Interviewer: The target is YhcF, a DNA-binding transcriptional regulator of the GntR family from Sphingobacterium, and the binder is a nanobody.
Target sequence: MLFTSDKPIYQQLVELIQIDILENKWPEGERVPSVRELAGNLEVNPGTVMRAYEQLQEEQILFNLRGRGLFVAEHAKAIILKSQQRYMIELEMPNFIKKMKQLDISIEEFIKQHNQS
Starting binder sequence: QVQLQESGGGLVQAGGSLRLSCAASGGISGINIMAWFRQAPGKAREFAAGIILIGGTTDYEDSVKGRFTISRDNAKNTMYLQMNSLKPEDTAVYYCAALRGGLNPKRWEEDAYDYWGKGTQVTVSS

A model of the two together, with the target as the first chain:
């Protein structure tokens, strides 16, 4: 849930940055706002932004160009999407299917209805 | 696919108080900015109050500062607008608005928002 206090602020910021990359608000290959700029815009501690940027670098979503700052990696969207696909397939979908079976809802008919859109 | 549902509007005498609610549901993951806009009869819709969810920072239009307070309940995915010391000029339809990601410096401008509620009428009688 977006409003939950369960996640550290830096993890929430990682997720928001991933959304902006997927929606082309932070285009692949382009420079991202500096730590100071982003922290000021959101009124969060610069250390929090730094931590979020470090995690995104570890995940190969952002990369540093010495003397030029931080940039969105050329394959950042693919990395983000693959991670989200894996999470959905390995965790969310099995739980959803288990609930459907508990409610006696046909998985086959559900898929058939949604494929016909 | 975010749905925003406003409630809490109504008729109140000048000097009274109302509390508006905006419940967010659907694909709310990634919403970072929420705001209240209002539209008085015959006027353009304008920013009243807003909140940046990640840091909790709030902002207010000058005419409501000190009288209106925006807050949130994270567990219920609900934003509130406490309106005190209401005046007849506060009469308007109040709209809840939300923006995904939104690392956008123009966050309080009407055209920045992706999702809107249907609005709730607030009428302040003299």
């Amino acid at each position: 849930m977006l409003f939950t206090s369960d996640k550290p602020i830096y993890q929430q910021l990682v997720e928001l940055i991933q959304i902006d990359i997927l929606e082309n608000k932070w285009p692949e290959g382009e420079r991202v706002p500096s730590v100071r700029e982003l922290a000021g815009n959101l009124e969060v501690n610069p250390g929090t932004v730094m931590r979020a940027y470090e995690q995104l670098q570890e995940e190969q979503i952002l990369f540093n160009l010495r003397g030029r700052g931080l940039f969105v990696a050329e394959h950042a969207k693919a990395i983000i999407l693959k991670s989200q696909q894996r999470y959905m397939i390995e965790l969310e979908m099995p739980n959803f299917i288990k609930k459907m079976k508990q409610l006696d809802i046909s998985i086959e008919e559900f898929i058939k209805q949604h494929n016909q859109s | 696919q975010v749905q925003l549902q406003e409630s809490g509007g109504g008729l109140v005498q000048a000097g009274g108080s109302l509390r508006l609610s905006c419940a967010a549901s659907g694909g709310i993951s990634g919403i970072n900015i929420m705001a209240w806009f209002r539209q008085a009869p015959g006027k353009a819709r304008e920013f009243a109050a807003g909140i940046i969810l990640i840091g909790g920072t709030t902002d207010y239009e000058d005419s409501v500062k000190g009288r209106f307070t925006i807050s949130r309940d994270n567990a219920k995915n609900t934003m509130y607008l406490q309106m005190n010391s209401l005046k007849p000029e506060d009469t308007a339809v109040y709209y809840c608005a939300a923006l995904r990601g939104g690392l956008n410096p123009k966050r309080w401008e009407e055209d920045a928002y992706d999702y809107w509620g249907k609005g709730t009428q607030v009428t302040v009688s003299s």
The structures discussed here, and the verdict on every mutation, come from a structure prediction model's scoring of the interface; no experiment has confirmed any of them. The first candidate carries T57K, in CDR2. How does it fare?

Designer: It is predicted to be advantageous, so K57 joins the best design so far. T57 sits against the target's E43, in a loop, and K57 stays there. Lysine's positive charge probably suits that acidic neighbour better than threonine's neutral side chain, although the model shows contact and not a salt bridge. Elsewhere, the binder's N74 gains a hydrogen bond to T4, and L103 trades L38 for L13 and I17.

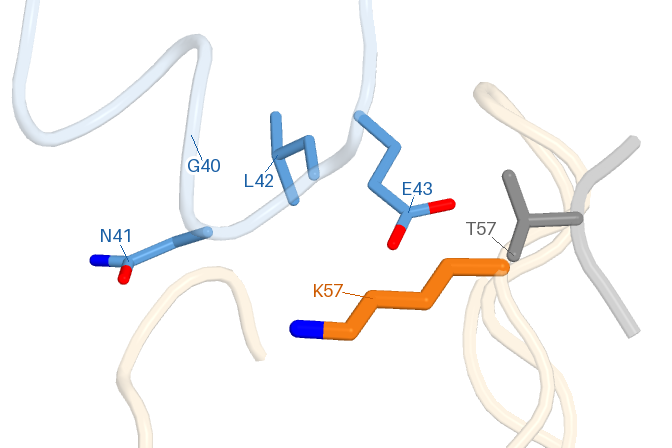
Close-up of T57K, with the old side chain in gray, the new one in orange and target residues G40, N41, L42 and E43 in blue. Only one of the repeated predictions is pictured each time, with dashes for its possible hydrogen bonds; some don't hold up in repeat predictions, and the text doesn't count them.

Interviewer: The next candidate combines I28L in CDR1, K57Y in CDR2 and R100Y in CDR3. What does the model say?

Designer: Predicted binding is reduced, and the best design so far stays as it was. L28 still rests on the target's L2, and Y57 still meets E43. At position 100, arginine touches I19, forms a salt bridge with E23 and makes a backbone hydrogen bond to K25. Tyrosine keeps all three neighbours but not the salt bridge, since it has no positive charge to offer E23. That loss may matter, but three mutations arrive together, so none can be blamed alone.

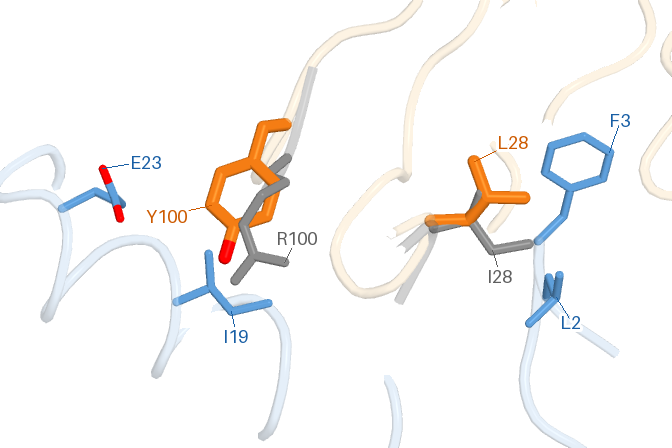
Close-up of I28L and R100Y, with target residues L2, F3, I19 and E23.

Interviewer: Now L53S and K57H, both in CDR2, together with R100Q in CDR3.

Designer: The model predicts a large loss, so this candidate is dropped. Before the change, L53 lies against F3, K57 against E43, and R100 holds I19, E23 and K25. Afterwards the predicted complex is too uncertain for any new contact to be read. Serine does give up leucine's greasy surface, and glutamine gives up arginine's charge, which could both hurt, but the trial can't divide the damage among the three.

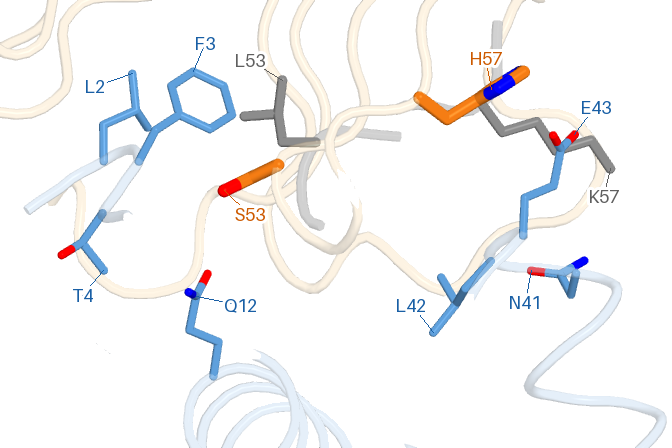
Close-up of L53S and K57H, with target residues L2, F3, T4, Q12, N41, L42 and E43.

Interviewer: What about I31V alone, in CDR1?

Designer: It is predicted to be tolerated, with binding essentially unchanged, and it isn't carried forward. I31 only grazes the target's L2, and V31 does the same. The two side chains are both hydrophobic and differ little in size, which probably explains the small effect. N74's hydrogen bond to T4 disappears, with no visible cost.

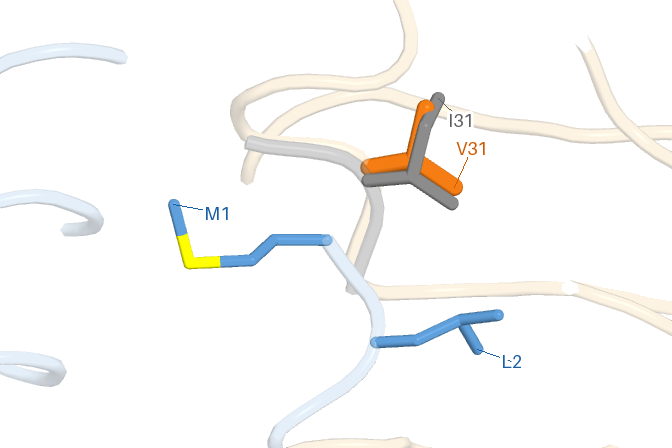
Close-up of I31V, with target residues M1 and L2.

Interviewer: Another single mutation in CDR1: N32Y.

Designer: This one is predicted to be badly damaging, and the best design so far keeps N32. The contacts don't really explain why. Asparagine sits against L16, on a target helix, and so does tyrosine. K57 even gains a salt bridge with E43, while L103 loses L13. Tyrosine is much larger than asparagine, so crowding is a possible cause, but the model doesn't show it directly.

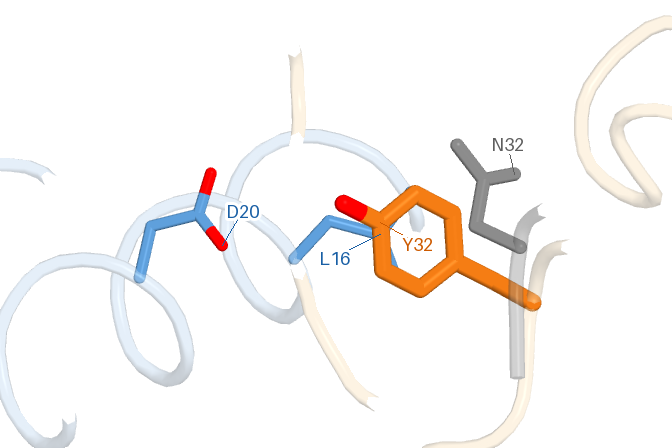
Close-up of N32Y, with target residues L16 and D20.

Interviewer: N32Y appears again, this time with L53N in CDR2 and R100K in CDR3.

Designer: Again the model makes binding much less likely. Y32 still touches L16 and N53 still touches F3. K100 keeps the backbone hydrogen bond to K25 but loses both I19 and the salt bridge with E23, even though lysine is also positively charged. L103 gives up L13 and I17 as well. N32Y is predicted to be very harmful by itself, so this result says little about the other two mutations.

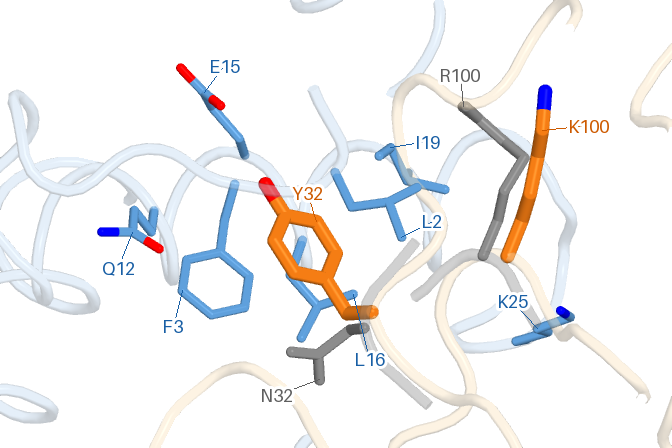
Close-up of N32Y and R100K, with target residues L2, F3, Q12, E15, L16, I19 and K25.

Interviewer: Turning to N104F, in CDR3. What does N104 do beforehand, and does phenylalanine help?

Designer: The mutation brings a predicted gain, and F104 enters the best design so far. N104 has no steady contact with the target, whereas F104 lies against D20 and K25. A large aromatic side chain can cover target surface that asparagine leaves open, which is the likely benefit. Some contacts are lost in exchange: N74 to T4, R100's backbone hydrogen bond to K25, and L103 to L13. L103 gains a backbone hydrogen bond to W26.

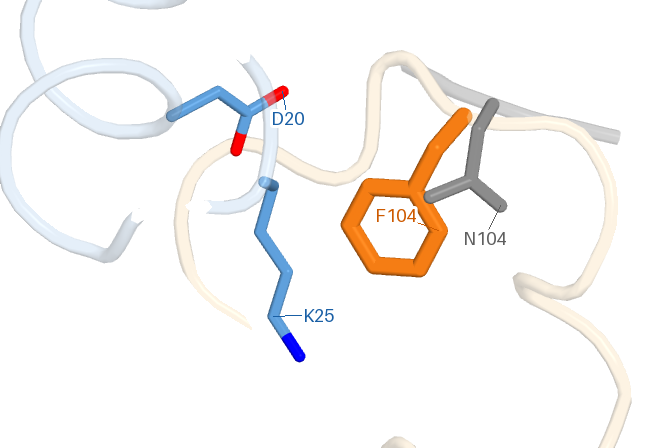
Close-up of N104F, with target residues D20 and K25.

Interviewer: And next door, P105V?

Designer: Predicted binding is about the same, so P105 stays. Proline has no steady contact here, and valine adds only a light one with K25. The neighbours shift more than the mutated residue does: F104 leaves D20 and K25, while R100 regains its backbone hydrogen bond to K25 and K57 pairs with E43. Those losses and gains may roughly cancel.

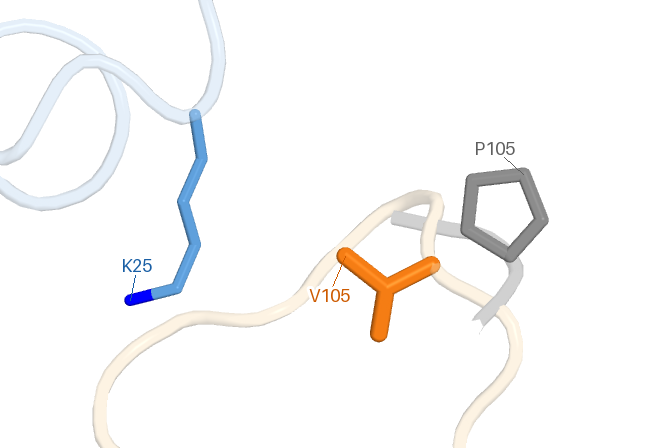
Close-up of P105V, with target residue K25.

Interviewer: I31V returns, now alongside K57 and F104.

Designer: It is tolerated once more, with no meaningful predicted change, and I31 remains. The light touch on L2 is no longer steady with valine. Since so little contact was there to lose, a flat result is unsurprising.

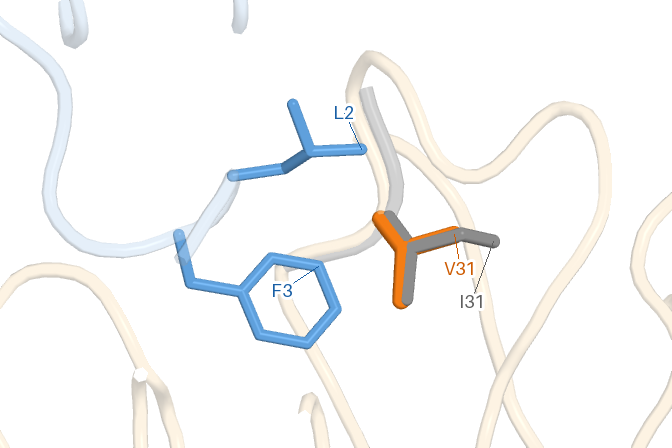
Close-up of I31V, with target residues L2 and F3.

Interviewer: The next candidate puts I31V together with K57P in CDR2 and E110P in CDR3.

Designer: By the model, it is neither more nor less likely to bind, so nothing is carried forward. P57 keeps E43 and adds L42, a hydrophobic neighbour that proline's nonpolar ring may suit. I54 also reaches L42. Against that, F104 loses D20 and K25. E110 has no steady target contact before or after becoming proline, so its influence, if any, can't be read from the interface.

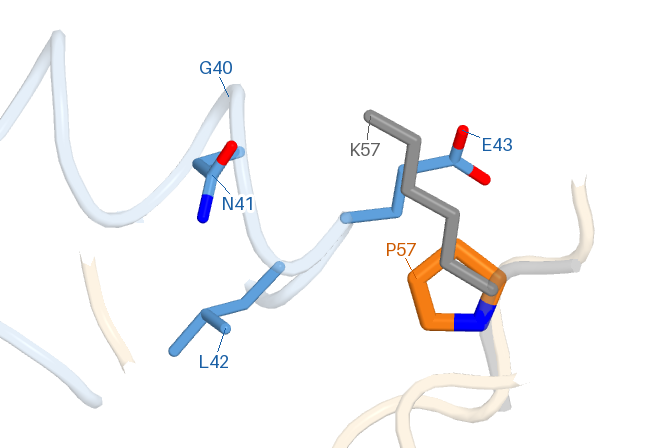
Close-up of K57P, with target residues G40, N41, L42 and E43.

Interviewer: I31V and K57P again, but with L99A in CDR3 and E110 left alone.

Designer: This combination is predicted to be advantageous, and V31, P57 and A99 all enter the best design so far. P57 again touches L42 and E43, and I54 again reaches L42. I28 now meets T4, and N74 hydrogen-bonds to the backbone of L2. Position 99 has no steady target contact with either residue, so any help from alanine would have to be indirect. The three mutations share the credit.

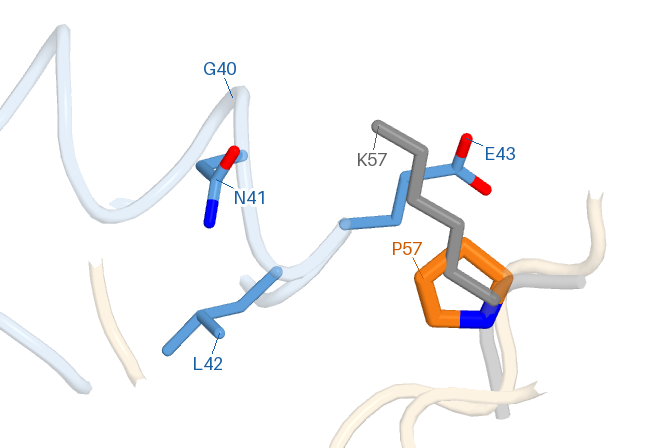
Close-up of K57P, with target residues G40, N41, L42 and E43.

Interviewer: P57K puts lysine back at that position. Does the design notice?

Designer: It does: predicted binding is reduced, and P57 stays. Lysine keeps E43 and hydrogen-bonds to the backbone of N41, but it loses L42. L53 and I54 also lose their backbone hydrogen bonds with M1. In this background, then, nonpolar contact with L42 seems worth more than lysine's charge and extra hydrogen bond.

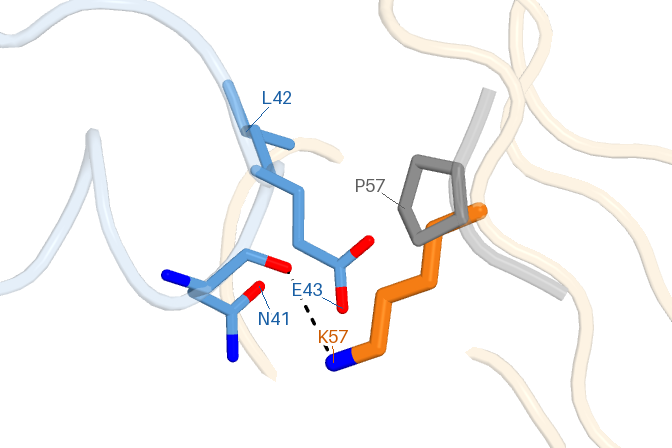
Close-up of P57K, with target residues N41, L42 and E43.

Interviewer: Now L103N, in CDR3.

Designer: The model predicts a large loss, and L103 is kept. Leucine is surrounded by L13, L16, I17, W26 and L42, with backbone hydrogen bonds to D20 and N41. Asparagine holds only W26 and L38, plus a hydrogen bond to N41. A polar side chain is a poor match for such a greasy pocket, which probably accounts for much of the drop.

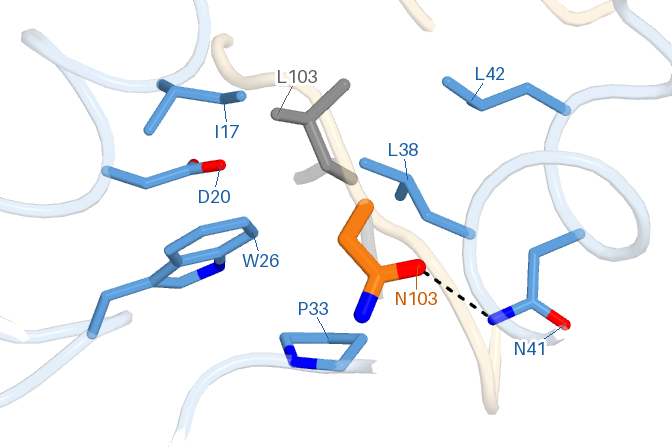
Close-up of L103N, with target residues I17, D20, W26, P33, L38, N41 and L42.

Interviewer: And L103I, at the same position?

Designer: Predicted binding is unchanged, so leucine remains. Isoleucine keeps L16, I17, W26, L42 and both backbone hydrogen bonds, swapping L13 for L38. It is as hydrophobic as leucine and the same size, which fits the flat result.

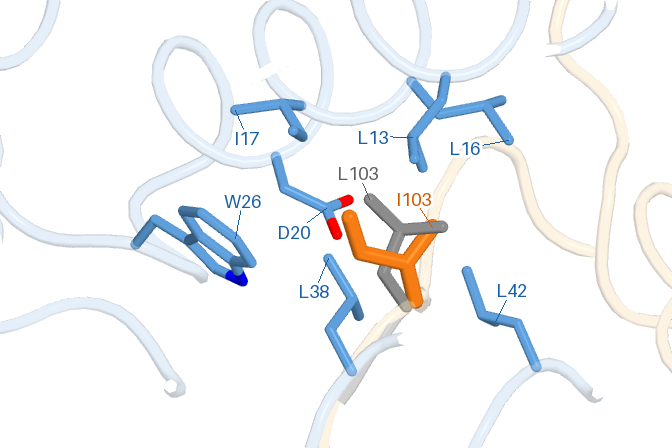
Close-up of L103I, with target residues L13, L16, I17, D20, W26, L38 and L42.

Interviewer: Next come I54H and G55L in CDR2, with F104M in CDR3.

Designer: Together they are predicted to be severely damaging, and none is kept. Beforehand, I54 touches I9, Q12, L13, L16 and L42, G55 lightly brushes the loop around E43, and F104 covers P33, E37, L38 and N41. The new complex is too uncertain to show replacement contacts. Histidine is more polar than isoleucine and may sit badly among those hydrophobic residues, but the three effects can't be separated.

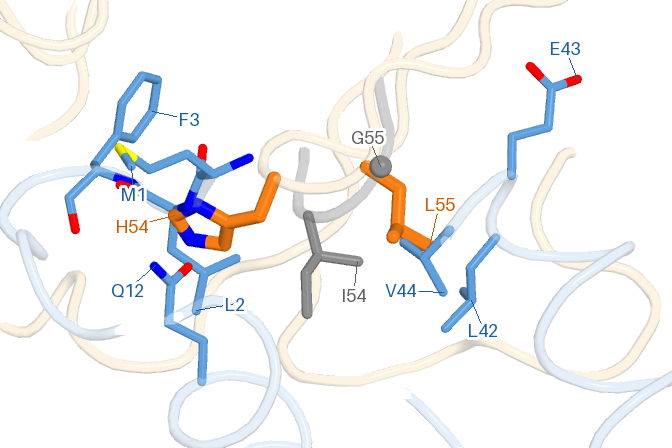
Close-up of I54H and G55L, laid onto the earlier design's pose, with target residues M1, L2, F3, Q12, L42, E43 and V44.

Interviewer: What about a gentler mutation there, I54V?

Designer: It still brings a predicted loss, and I54 stays. Valine keeps L13, L16 and L42 but gives up I9, Q12 and the backbone hydrogen bond with M1. Being smaller, it probably fills the space less completely.

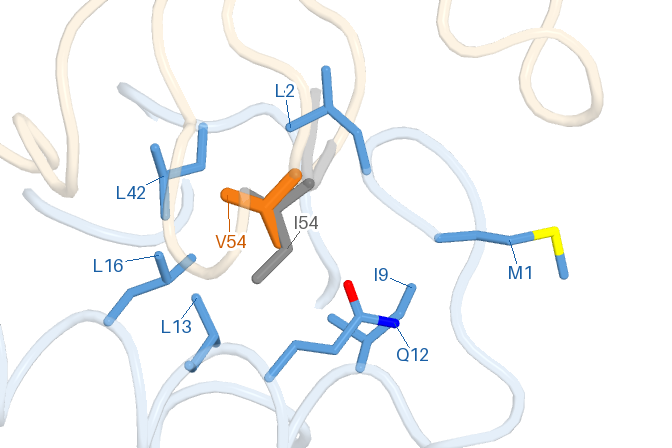
Close-up of I54V, with target residues M1, L2, I9, Q12, L13, L16 and L42.

Interviewer: Which design stands as the overall best?

Designer: The one carrying I31V, T57P, L99A and N104F relative to the start. It is predicted to be far better than the starting design, with a confidently modelled interface.
Final binder sequence: QVQLQESGGGLVQAGGSLRLSCAASGGISGVNIMAWFRQAPGKAREFAAGIILIGGPTDYEDSVKGRFTISRDNAKNTMYLQMNSLKPEDTAVYYCAAARGGLFPKRWEEDAYDYWGKGTQVTVSS

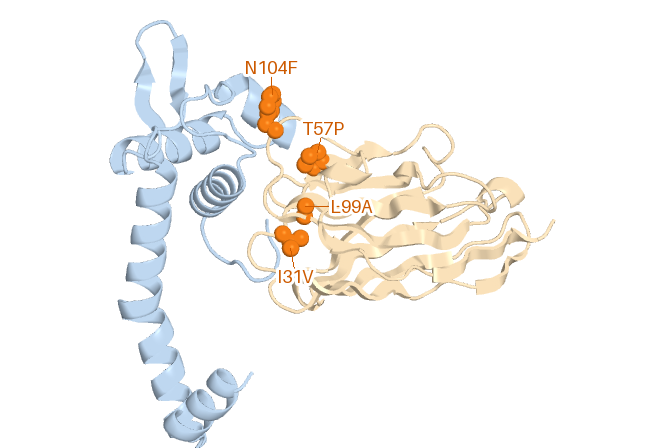
The whole final complex, with the target in pale blue, the binder in pale orange and the side chains that differ from the start as orange spheres.

Interviewer: So what does this target want from a binder?

Designer: The predictions favor hydrophobic side chains at two central positions. Position 54 wants isoleucine, since even valine costs something. Position 103 accepts leucine or isoleucine but not asparagine. Position 104 favors phenylalanine over asparagine; methionine was tried only in a failing combination.

At 57, lysine beats threonine early on, but proline beats lysine in the final background, touching both L42 and E43. At 32, keep asparagine and avoid tyrosine. Position 31 takes isoleucine or valine equally well.

Other lessons are less certain. L53 sits on F3, and R100 on I19; every replacement tried at either came with other mutations and lost, so keeping both is the cautious choice. The salt bridge from R100 to E23 isn't among the final design's contacts, so its value is unclear. L99A helped only in company. Above all, avoid putting polar side chains into the greasy pocket around L13, L16, I17, W26 and L42.